Side-chain replacements in a minibinder against NusB

The target was the bacterial transcription antitermination protein NusB: MSRRSRGREVALQLLYEREHNARMDRAALEQFARERIRDESIREFCLLLFDGVVAQVADIDAKIAAAAENWRVSRMTTVDRNILRLGAFELLFMRDTPAAVVFDEAIELARRYGSGDSSAFVNGVLDRLGQESGVGRQEAVVMGPESGVGSQESGVSSQESVVNGVDSECNRDGANANH

The starting binder had this sequence: MITAETMKERFKEKFGEEALEEFLDIVEGDDEEFARLADRLAETPEGFARLDFLIGVWMFVRFEQEEAAR

Predicted starting complex, target first:
């Protein structure tokens, strides 16, 4: 796992705690990061992510909801929601990270810390959010050096397209009869 | 500050000791058992709320296990 992957991982933990404790002391937040990330620059990256998501949360959540329109939003876990928030923030506001990297990192967080269906869900929502916002994976995958040559163009698109693990929870027949 | 232990205490406070013991056995045991529990819990809004909390506890537990192995 890369050093920046650690920063994202700890930012996820902080966002999770914020859902249960909206008034986090700044000193405690910084201590939390210091205890888990030794490298100062990666701590700064982690806190930049956390602060950025919080500052933009209303806009980010609106874009996530729009991109997840065909999914049952009431079934979104707190971990998945915050993985999506991190990915959306990087795609929309931190243009220095190649989109393919943002997608791969979000999927990896979902695989490690989400439920069995989280990777497919996160991938599908982020992909749609990126396309609707003009920062789609296709735009970056072809050209970037870390351009996800492998899993991106086959595994990811196919999974989200066929809604593999999500048919049981999202169900394209939601408009049909699934409430 | 929040730790895996803090999360377990929050779970116990919200859902009870018996529920925590069952969860801890499943987390340290069979992934198939966890998947079956998750499917059952996701069937209702109340069950989903419990599942959502379990996934959070699991995240902190796994993170700390990874750190201990370092």
């Amino acid at each position: 796992m890369s050093r920046r992957s650690r920063g994202r991982e700890v930012a996820l933990q902080l966002l999770y705690e914020r859902e249960h404790n909206a008034r986090m002391d700044r000193a405690a937040l910084e201590q939390f990061a210091r205890e888990r990330i030794r490298d100062e620059s990666i701590r700064e990256f982690c806190l930049l992510l956390f602060d950025g998501v919080v500052a933009q949360v209303a806009d980010i959540d609106a874009k996530i909801a729009a991109a997840a329109e065909n999914w049952r939003v009431s079934r979104m876990t707190t971990v998945d929601r915050n993985i999506l928030r991190l990915g959306a923030f990087e795609l929309l506001f931190m243009r220095d990270t190649p989109a393919a990297v943002v997608f791969d990192e979000a999927i990896e967080l979902a695989r490690r810390y989400g439920s069995g269906d989280s990777s497919a869900f996160v991938n599908g929502v982020l992909d749609r959010l990126g396309q609707e916002s003009g920062v789609g994976r296709q735009e970056a995958v072809v050209m970037g050096p870390e351009s996800g040559v492998g899993s991106q163009e086959s595994g990811v698109s196919s999974q989200e397209s066929v809604v593999n693990g999500v048919d049981s929870e999202c169900n394209r027949d939601g408009a049909n009869a699934n409430h | 500050m929040i730790t895996a232990e803090t999360m377990k205490e929050r779970f116990k406070e919200k859902f009870g000791e018996e529920a925590l013991e069952e969860f801890l056995d499943i987390v340290e045991g069979d992934d198939e058992e966890f998947a079956r529990l998750a499917d059952r819990l996701a069937e209702t809004p109340e069950g989903f709320a419990r599942l959502d909390f379990l996934i959070g506890v699991w995240m902190f537990v796994r993170f700390e296990q990874e750190e201990a192995a370092r």

All structures were computed, and every verdict on binding came from those models rather than from measurement.

The first candidate combined T44S, P45D and E66D and was predicted to be harmless. At the start of the binder's fourth helix, D45 formed a salt bridge with target R75, which S44 in the preceding loop only grazed. Farther along that helix, the shorter D66 kept the salt bridge to target R112 while escaping the like charge of target E9. These apparently favorable changes brought no net gain, and the starting design remained the template, the basis for further replacements.

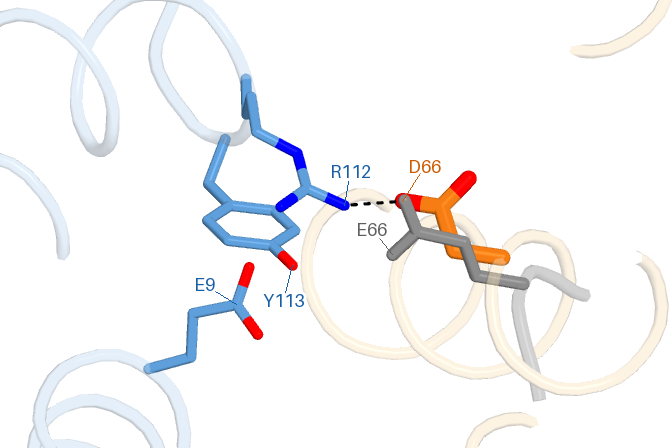
E66D is shown with target E9, R112 and Y113, with the old side chain in gray, the new one in orange and target residues in blue. Here and below, any dashes link polar atoms that lie close in one sampled model; the discussion ignores those that don't recur across predictions.

G56L with E66V was expected to reduce affinity. In the fourth helix, leucine reached target Y16 and H20, where glycine had hardly touched the surface, while valine gave up the salt bridge to target R112. The binder shifted, and its M7 left target Y16. Either the added bulk or the missing charge could have been responsible.

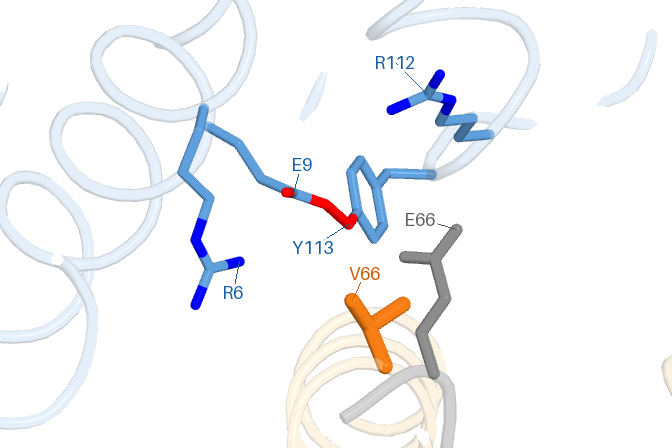
E66V is shown with target R6, E9, R112 and Y113.

Pairing I2N with E67Y left predicted affinity about the same. In the binder's N-terminal loop, N2 hydrogen-bonded to target E17 but surrendered the isoleucine's contacts with F32 and R36. Near the other end, Y67 exchanged a salt bridge with target R6 for packing in that area and a hydrogen bond to E9. Gains may have offset losses, and the template was kept.

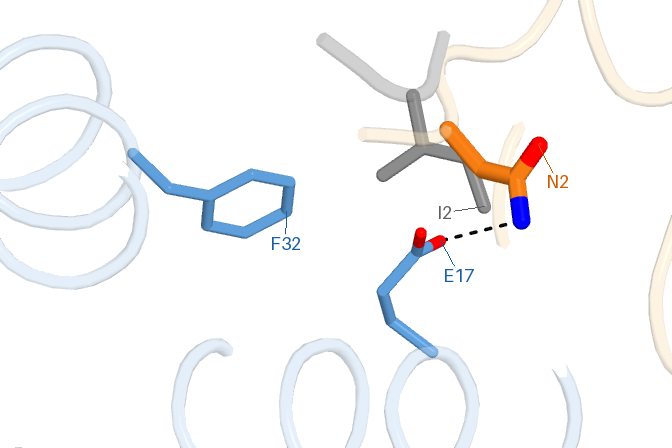
I2N is shown with target E17 and F32.

F48K, F63L and E66S, all in the fourth helix, were together predicted to be very harmful. F48 had rested against target R75, M76 and T77, whereas lysine made only a hydrogen bond to the S74 backbone. The ring of F63 had spanned target R6, E9, V10, Q13 and R36, but leucine reached just Q13 and R36. S66 also lost the bridge to R112, so no single loss could be blamed.

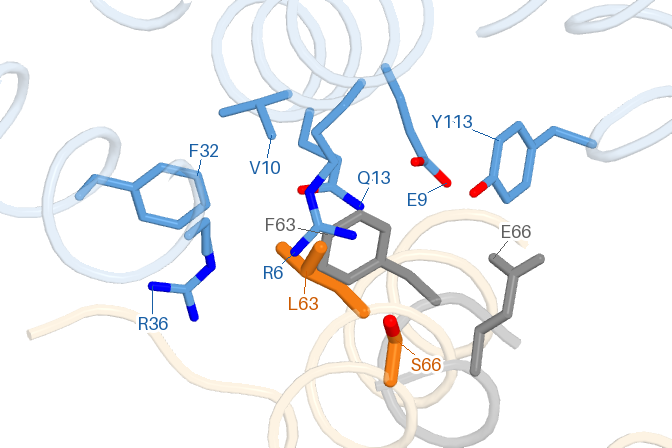
F63L and E66S are shown with target residues including R6, E9, V10, Q13 and R36.

The next candidate, F60S with E67H, was expected to reduce affinity. F60, in the fourth helix, had lain against target Q13 and Y16, and the small serine made no lasting contact. H67 lost the salt bridge to target R6 and merely brushed E35 and R36. Since tyrosine at 67 had been tolerated, the missing ring at 60 was a plausible cause.

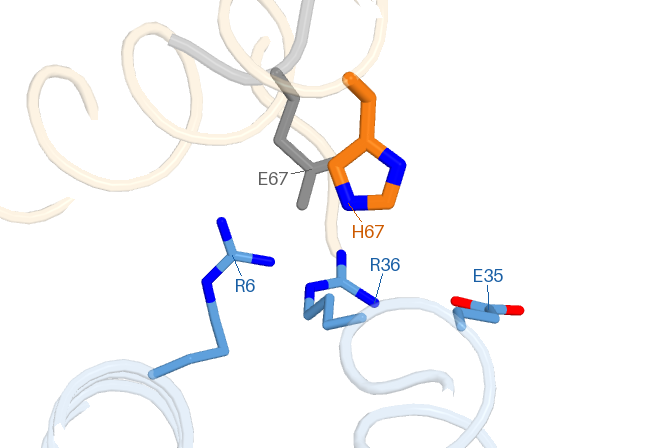
E67H is shown with target R6, E35 and R36.

Combining D52L and F63W was predicted to be severely harmful. The complex could not be modelled reliably, so the new contacts were unknown. In the template, D52 of the fourth helix hydrogen-bonded to both the backbone and side chain of target T78, which a leucine side chain cannot do. Tryptophan may also have been too large for the space that F63 occupied.

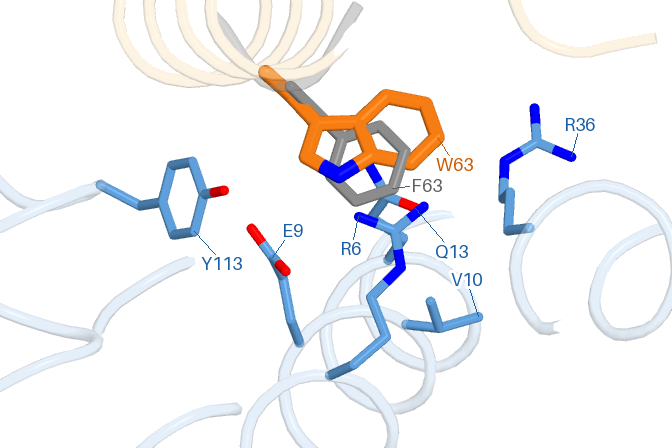
F63W is laid onto the earlier design's pose, with target residues including R6, V10, Q13 and R36.

D52Q alone was expected to enhance affinity, and this candidate became the template. Glutamine kept the hydrogen bond to the target T78 backbone and the contact with T77, though it lost the bond to the T78 side chain. A backbone hydrogen bond with target Y16 appeared. The site seemed to suit a neutral amide, which can both donate and accept hydrogen bonds and costs less to bury than a charge.

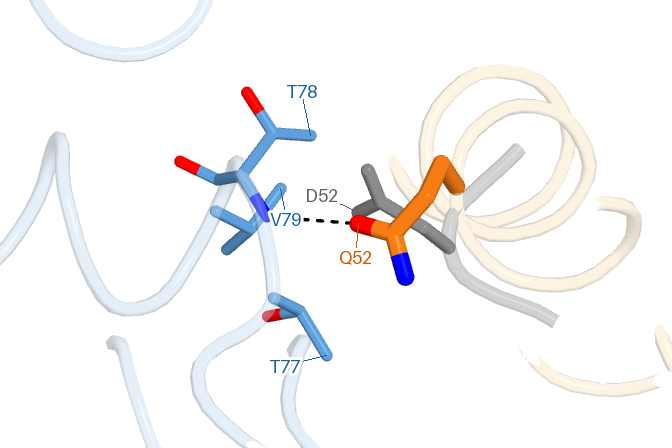
D52Q is shown with target T77, T78 and V79.

Q52I with F63Q was expected to reduce affinity sharply. No dependable binding arrangement emerged. Isoleucine removed the polar group facing target T78, and glutamine took away the broad ring that had covered target V10 and its neighbors. Either change might have undermined the interface.

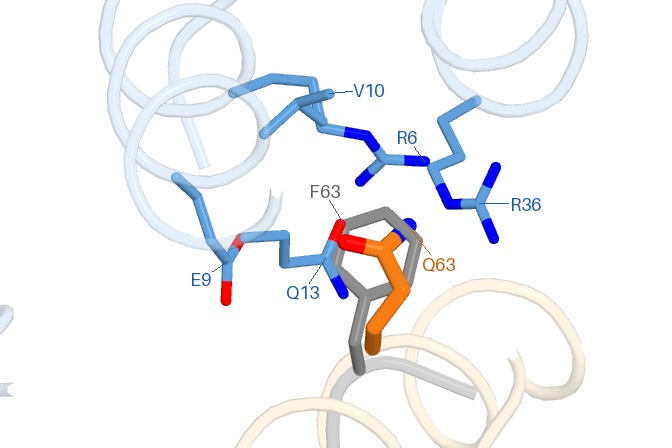
F63Q is laid onto the earlier design's pose, with target R6, E9, V10, Q13 and R36.

The pair W58R and E66D was predicted to be helpful and was carried into the template. W58, in the fourth helix, had touched target Y113 and hydrogen-bonded to the R112 backbone. R58 made no persistent contact, but binder R62 took up a bond to that backbone, and Q52 gained another to target T78. D66 again kept its bridge to R112 without lying close to E9. Reduced repulsion may have contributed, although neither replacement was tested alone.

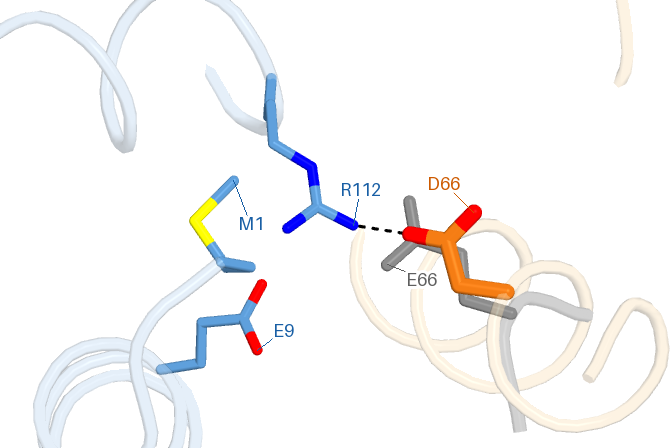
E66D is shown with target M1, E9 and R112.

A large loss of affinity was predicted for I55L, M59F and F63Y together. L55 and Y63 touched the same target residues as their predecessors. In the middle of the fourth helix, however, M59 had fitted among target L12, Q13, Y16, V79 and Y113, and phenylalanine lost Y16 and V79. Binder R62 also lost its bond to target R112. A rigid ring may have filled this hydrophobic site less well than flexible methionine.

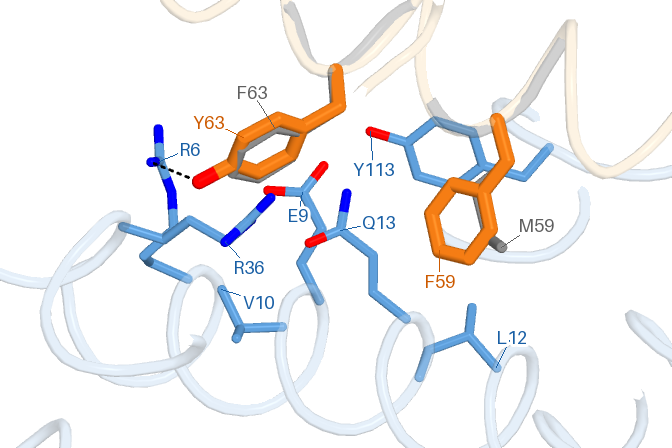
F63Y and M59F are shown with target residues including V10, L12, Q13 and Y113.

By itself, F60L was predicted to be very harmful. In this template F60 lay against target Q13 and F32, and leucine held on to neither. Hydrophobic character alone was evidently insufficient, and the position probably required the reach and flat face of the ring.

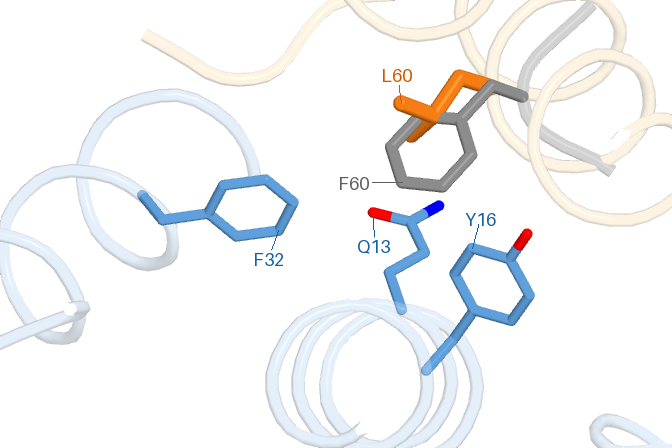
F60L is shown with target Q13, Y16 and F32.

A35I, E43D and F63Y were jointly predicted to be harmless, leaving the template unchanged. In the binder's third helix, I35 settled against target G116 and D43 formed a salt bridge with R75, where the old residues had made only glancing contact. Y63 lost target V10 but hydrogen-bonded to R6. Tyrosine could therefore be accommodated here, suggesting that the earlier loss with F63Y owed more to M59F or I55L.

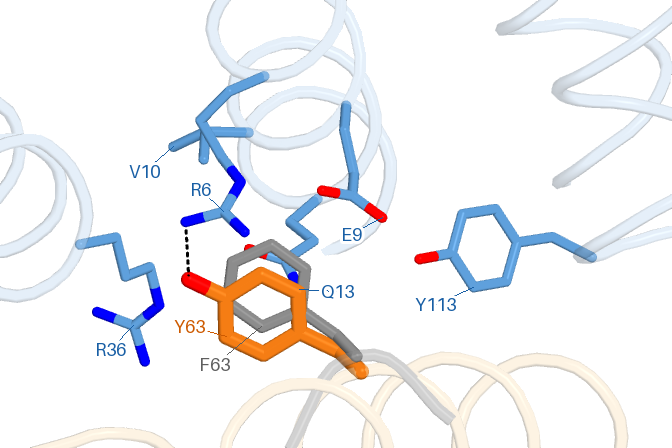
F63Y is shown with target residues including R6, E9, V10, Q13 and R36.

The single replacement F60R was expected to reduce affinity greatly. Arginine hydrogen-bonded to target Q13, but it lost F32 and brought a positive charge close to R36. Binder M59 also came away from target Q13 and V79. The new hydrogen bond apparently could not repay the repulsion and the disturbed packing.

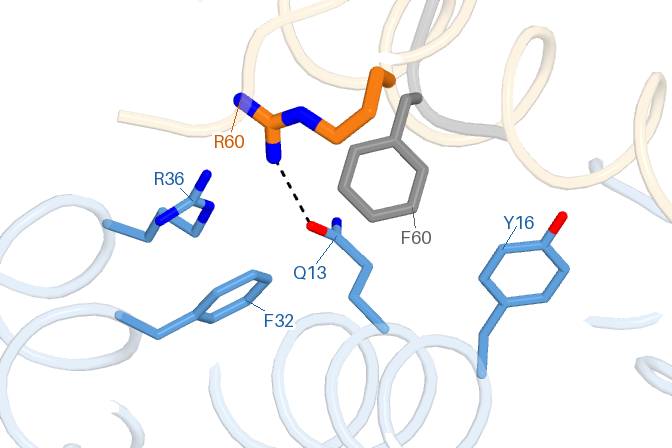
F60R is shown with target Q13, Y16, F32 and R36.

For R10Q, F48W and Q52I, the prediction was one of severe harm. The binder could not be placed with any certainty. Glutamine removed the charge with which R10, in the first helix, paired with target E17. Tryptophan enlarged the ring beside target R75 and T77, and isoleucine could not supply side-chain hydrogen bonds to T78. As before, a hydrophobic residue at 52 accompanied an unreliable model, though never as the only change.

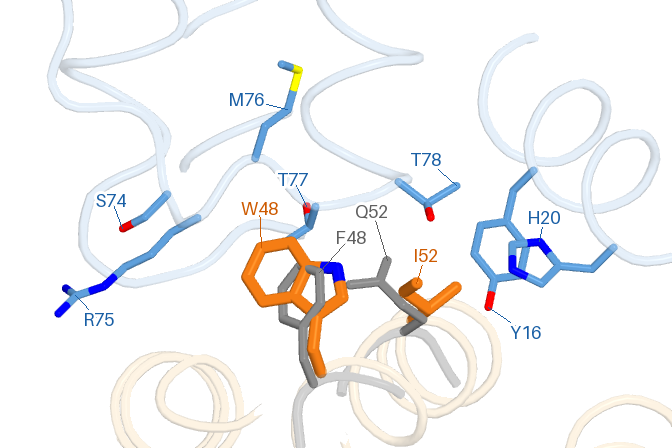
F48W and Q52I are shown with target residues including Y16, R75, T77 and T78.

D39E with F60E was predicted to be strongly harmful. In the third helix, E39 stayed near the like charge of target D117, much as D39 had. E60 formed a salt bridge with target R36 but abandoned Q13 and F32, while binder I55 and M59 lost part of their packing. Even a complementary charge seemed a poor substitute for the ring.

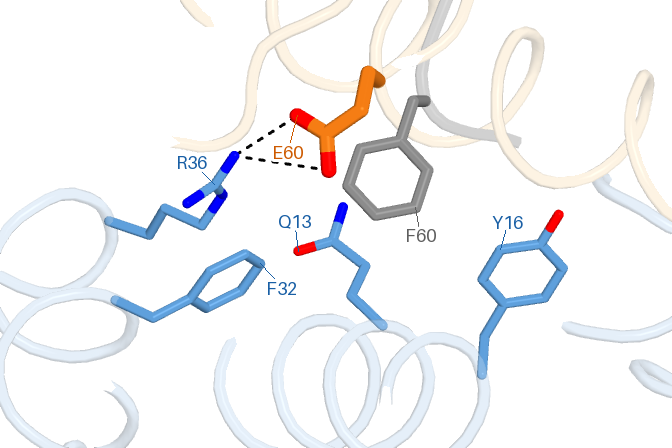
F60E is shown with target Q13, Y16, F32 and R36.

Together, A42R, Q52N and F53L were expected to enhance affinity, and they entered the template. In the third helix, alanine had only skimmed target R75, whereas the long arginine reached S115 with a hydrogen bond. The shorter amide of N52 preserved the bonds with target Y16 and T78 and sat against T78 instead of T77. Its neighbor L53 touched target H20, as phenylalanine had. The added bond and a snugger amide were both possible sources of the gain.

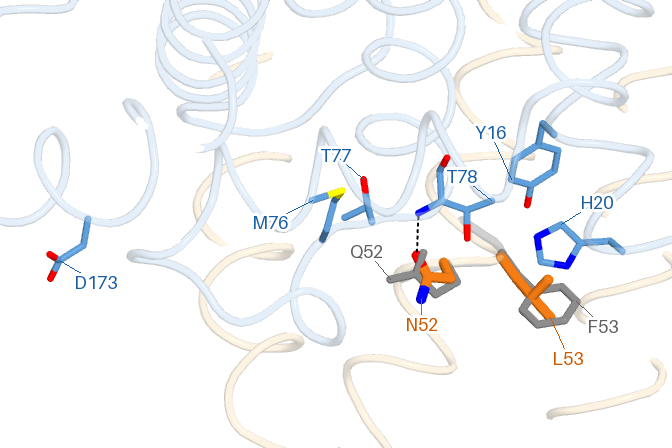
Q52N and F53L are shown with target residues including Y16, H20, T77 and T78.

A candidate carrying F23Y, R42A and N52Q was predicted to be harmful. Position 23, in the second helix, had no stable contact with the target in either form. A42 lost the hydrogen bond to target S115, and Q52 bonded to the backbone of T78 but not its side chain. This supported a role for R42, N52 or both, although an indirect effect of Y23 could not be excluded.

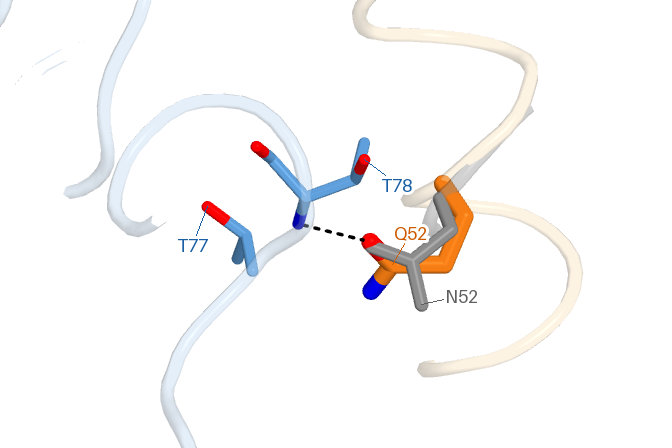
N52Q is shown with target T77 and T78.

R10S, made alone, was expected to reduce affinity. Serine lost both the salt bridge to target E17 and the contact with H20. Binder I2 also slipped from target M24, F32 and R36 as binder M1 moved in. The long, positive side chain probably helped to hold the binder's N-terminal region in place.

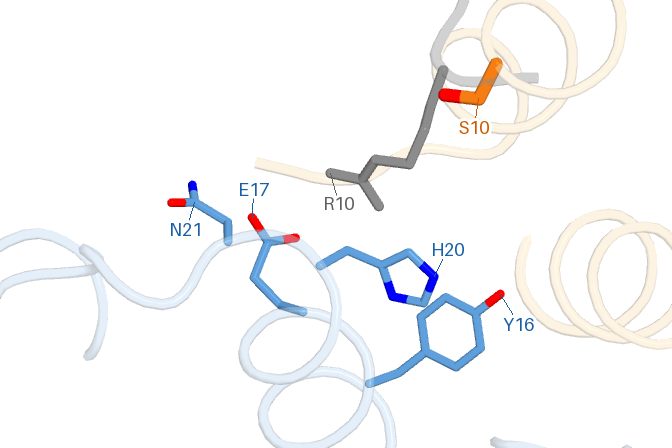
R10S is shown with target Y16, E17, H20 and N21.

The best design carried A42R, D52N, F53L, W58R and E66D. Its interface was modelled with confidence, and its predicted affinity was far above that of the starting binder. Its sequence was: MITAETMKERFKEKFGEEALEEFLDIVEGDDEEFARLADRLRETPEGFARLNLLIGVRMFVRFEQDEAAR

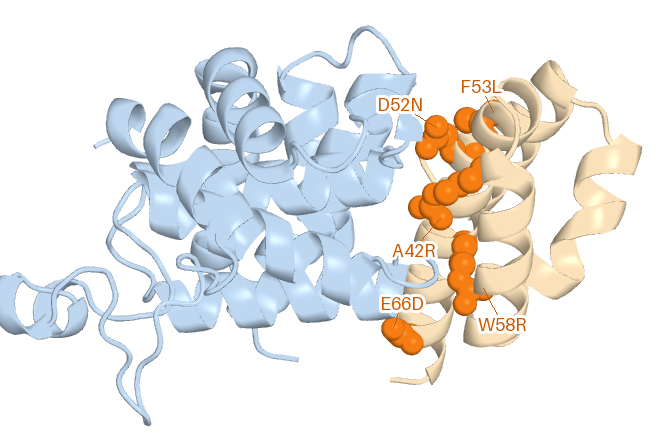
The final complex is shown with the target in pale blue, the binder in pale orange and side chains that differ from the start as orange spheres.

The predictions favored an interface carried by the binder's fourth helix. The clearest preferences were for phenylalanine at 60, against target Q13 and F32, and a neutral amide at 52, hydrogen-bonded to target T78. Evidence from combined replacements also supported phenylalanine or tyrosine at 63, methionine at 59 among target L12, Y16 and V79, and retention of F48 and I55 beside target T77. Around this core, the models favored arginine at 10 for target E17 and, less certainly, an acidic residue at 66 for target R112 and arginine at 42 for target S115. They argued against small, aliphatic or charged residues at 60, hydrophobic residues at 52 and non-aromatic residues or tryptophan at 63. Extra salt bridges to target R75 brought no evident benefit, and new polar contacts did not make up for lost aromatic packing at 60.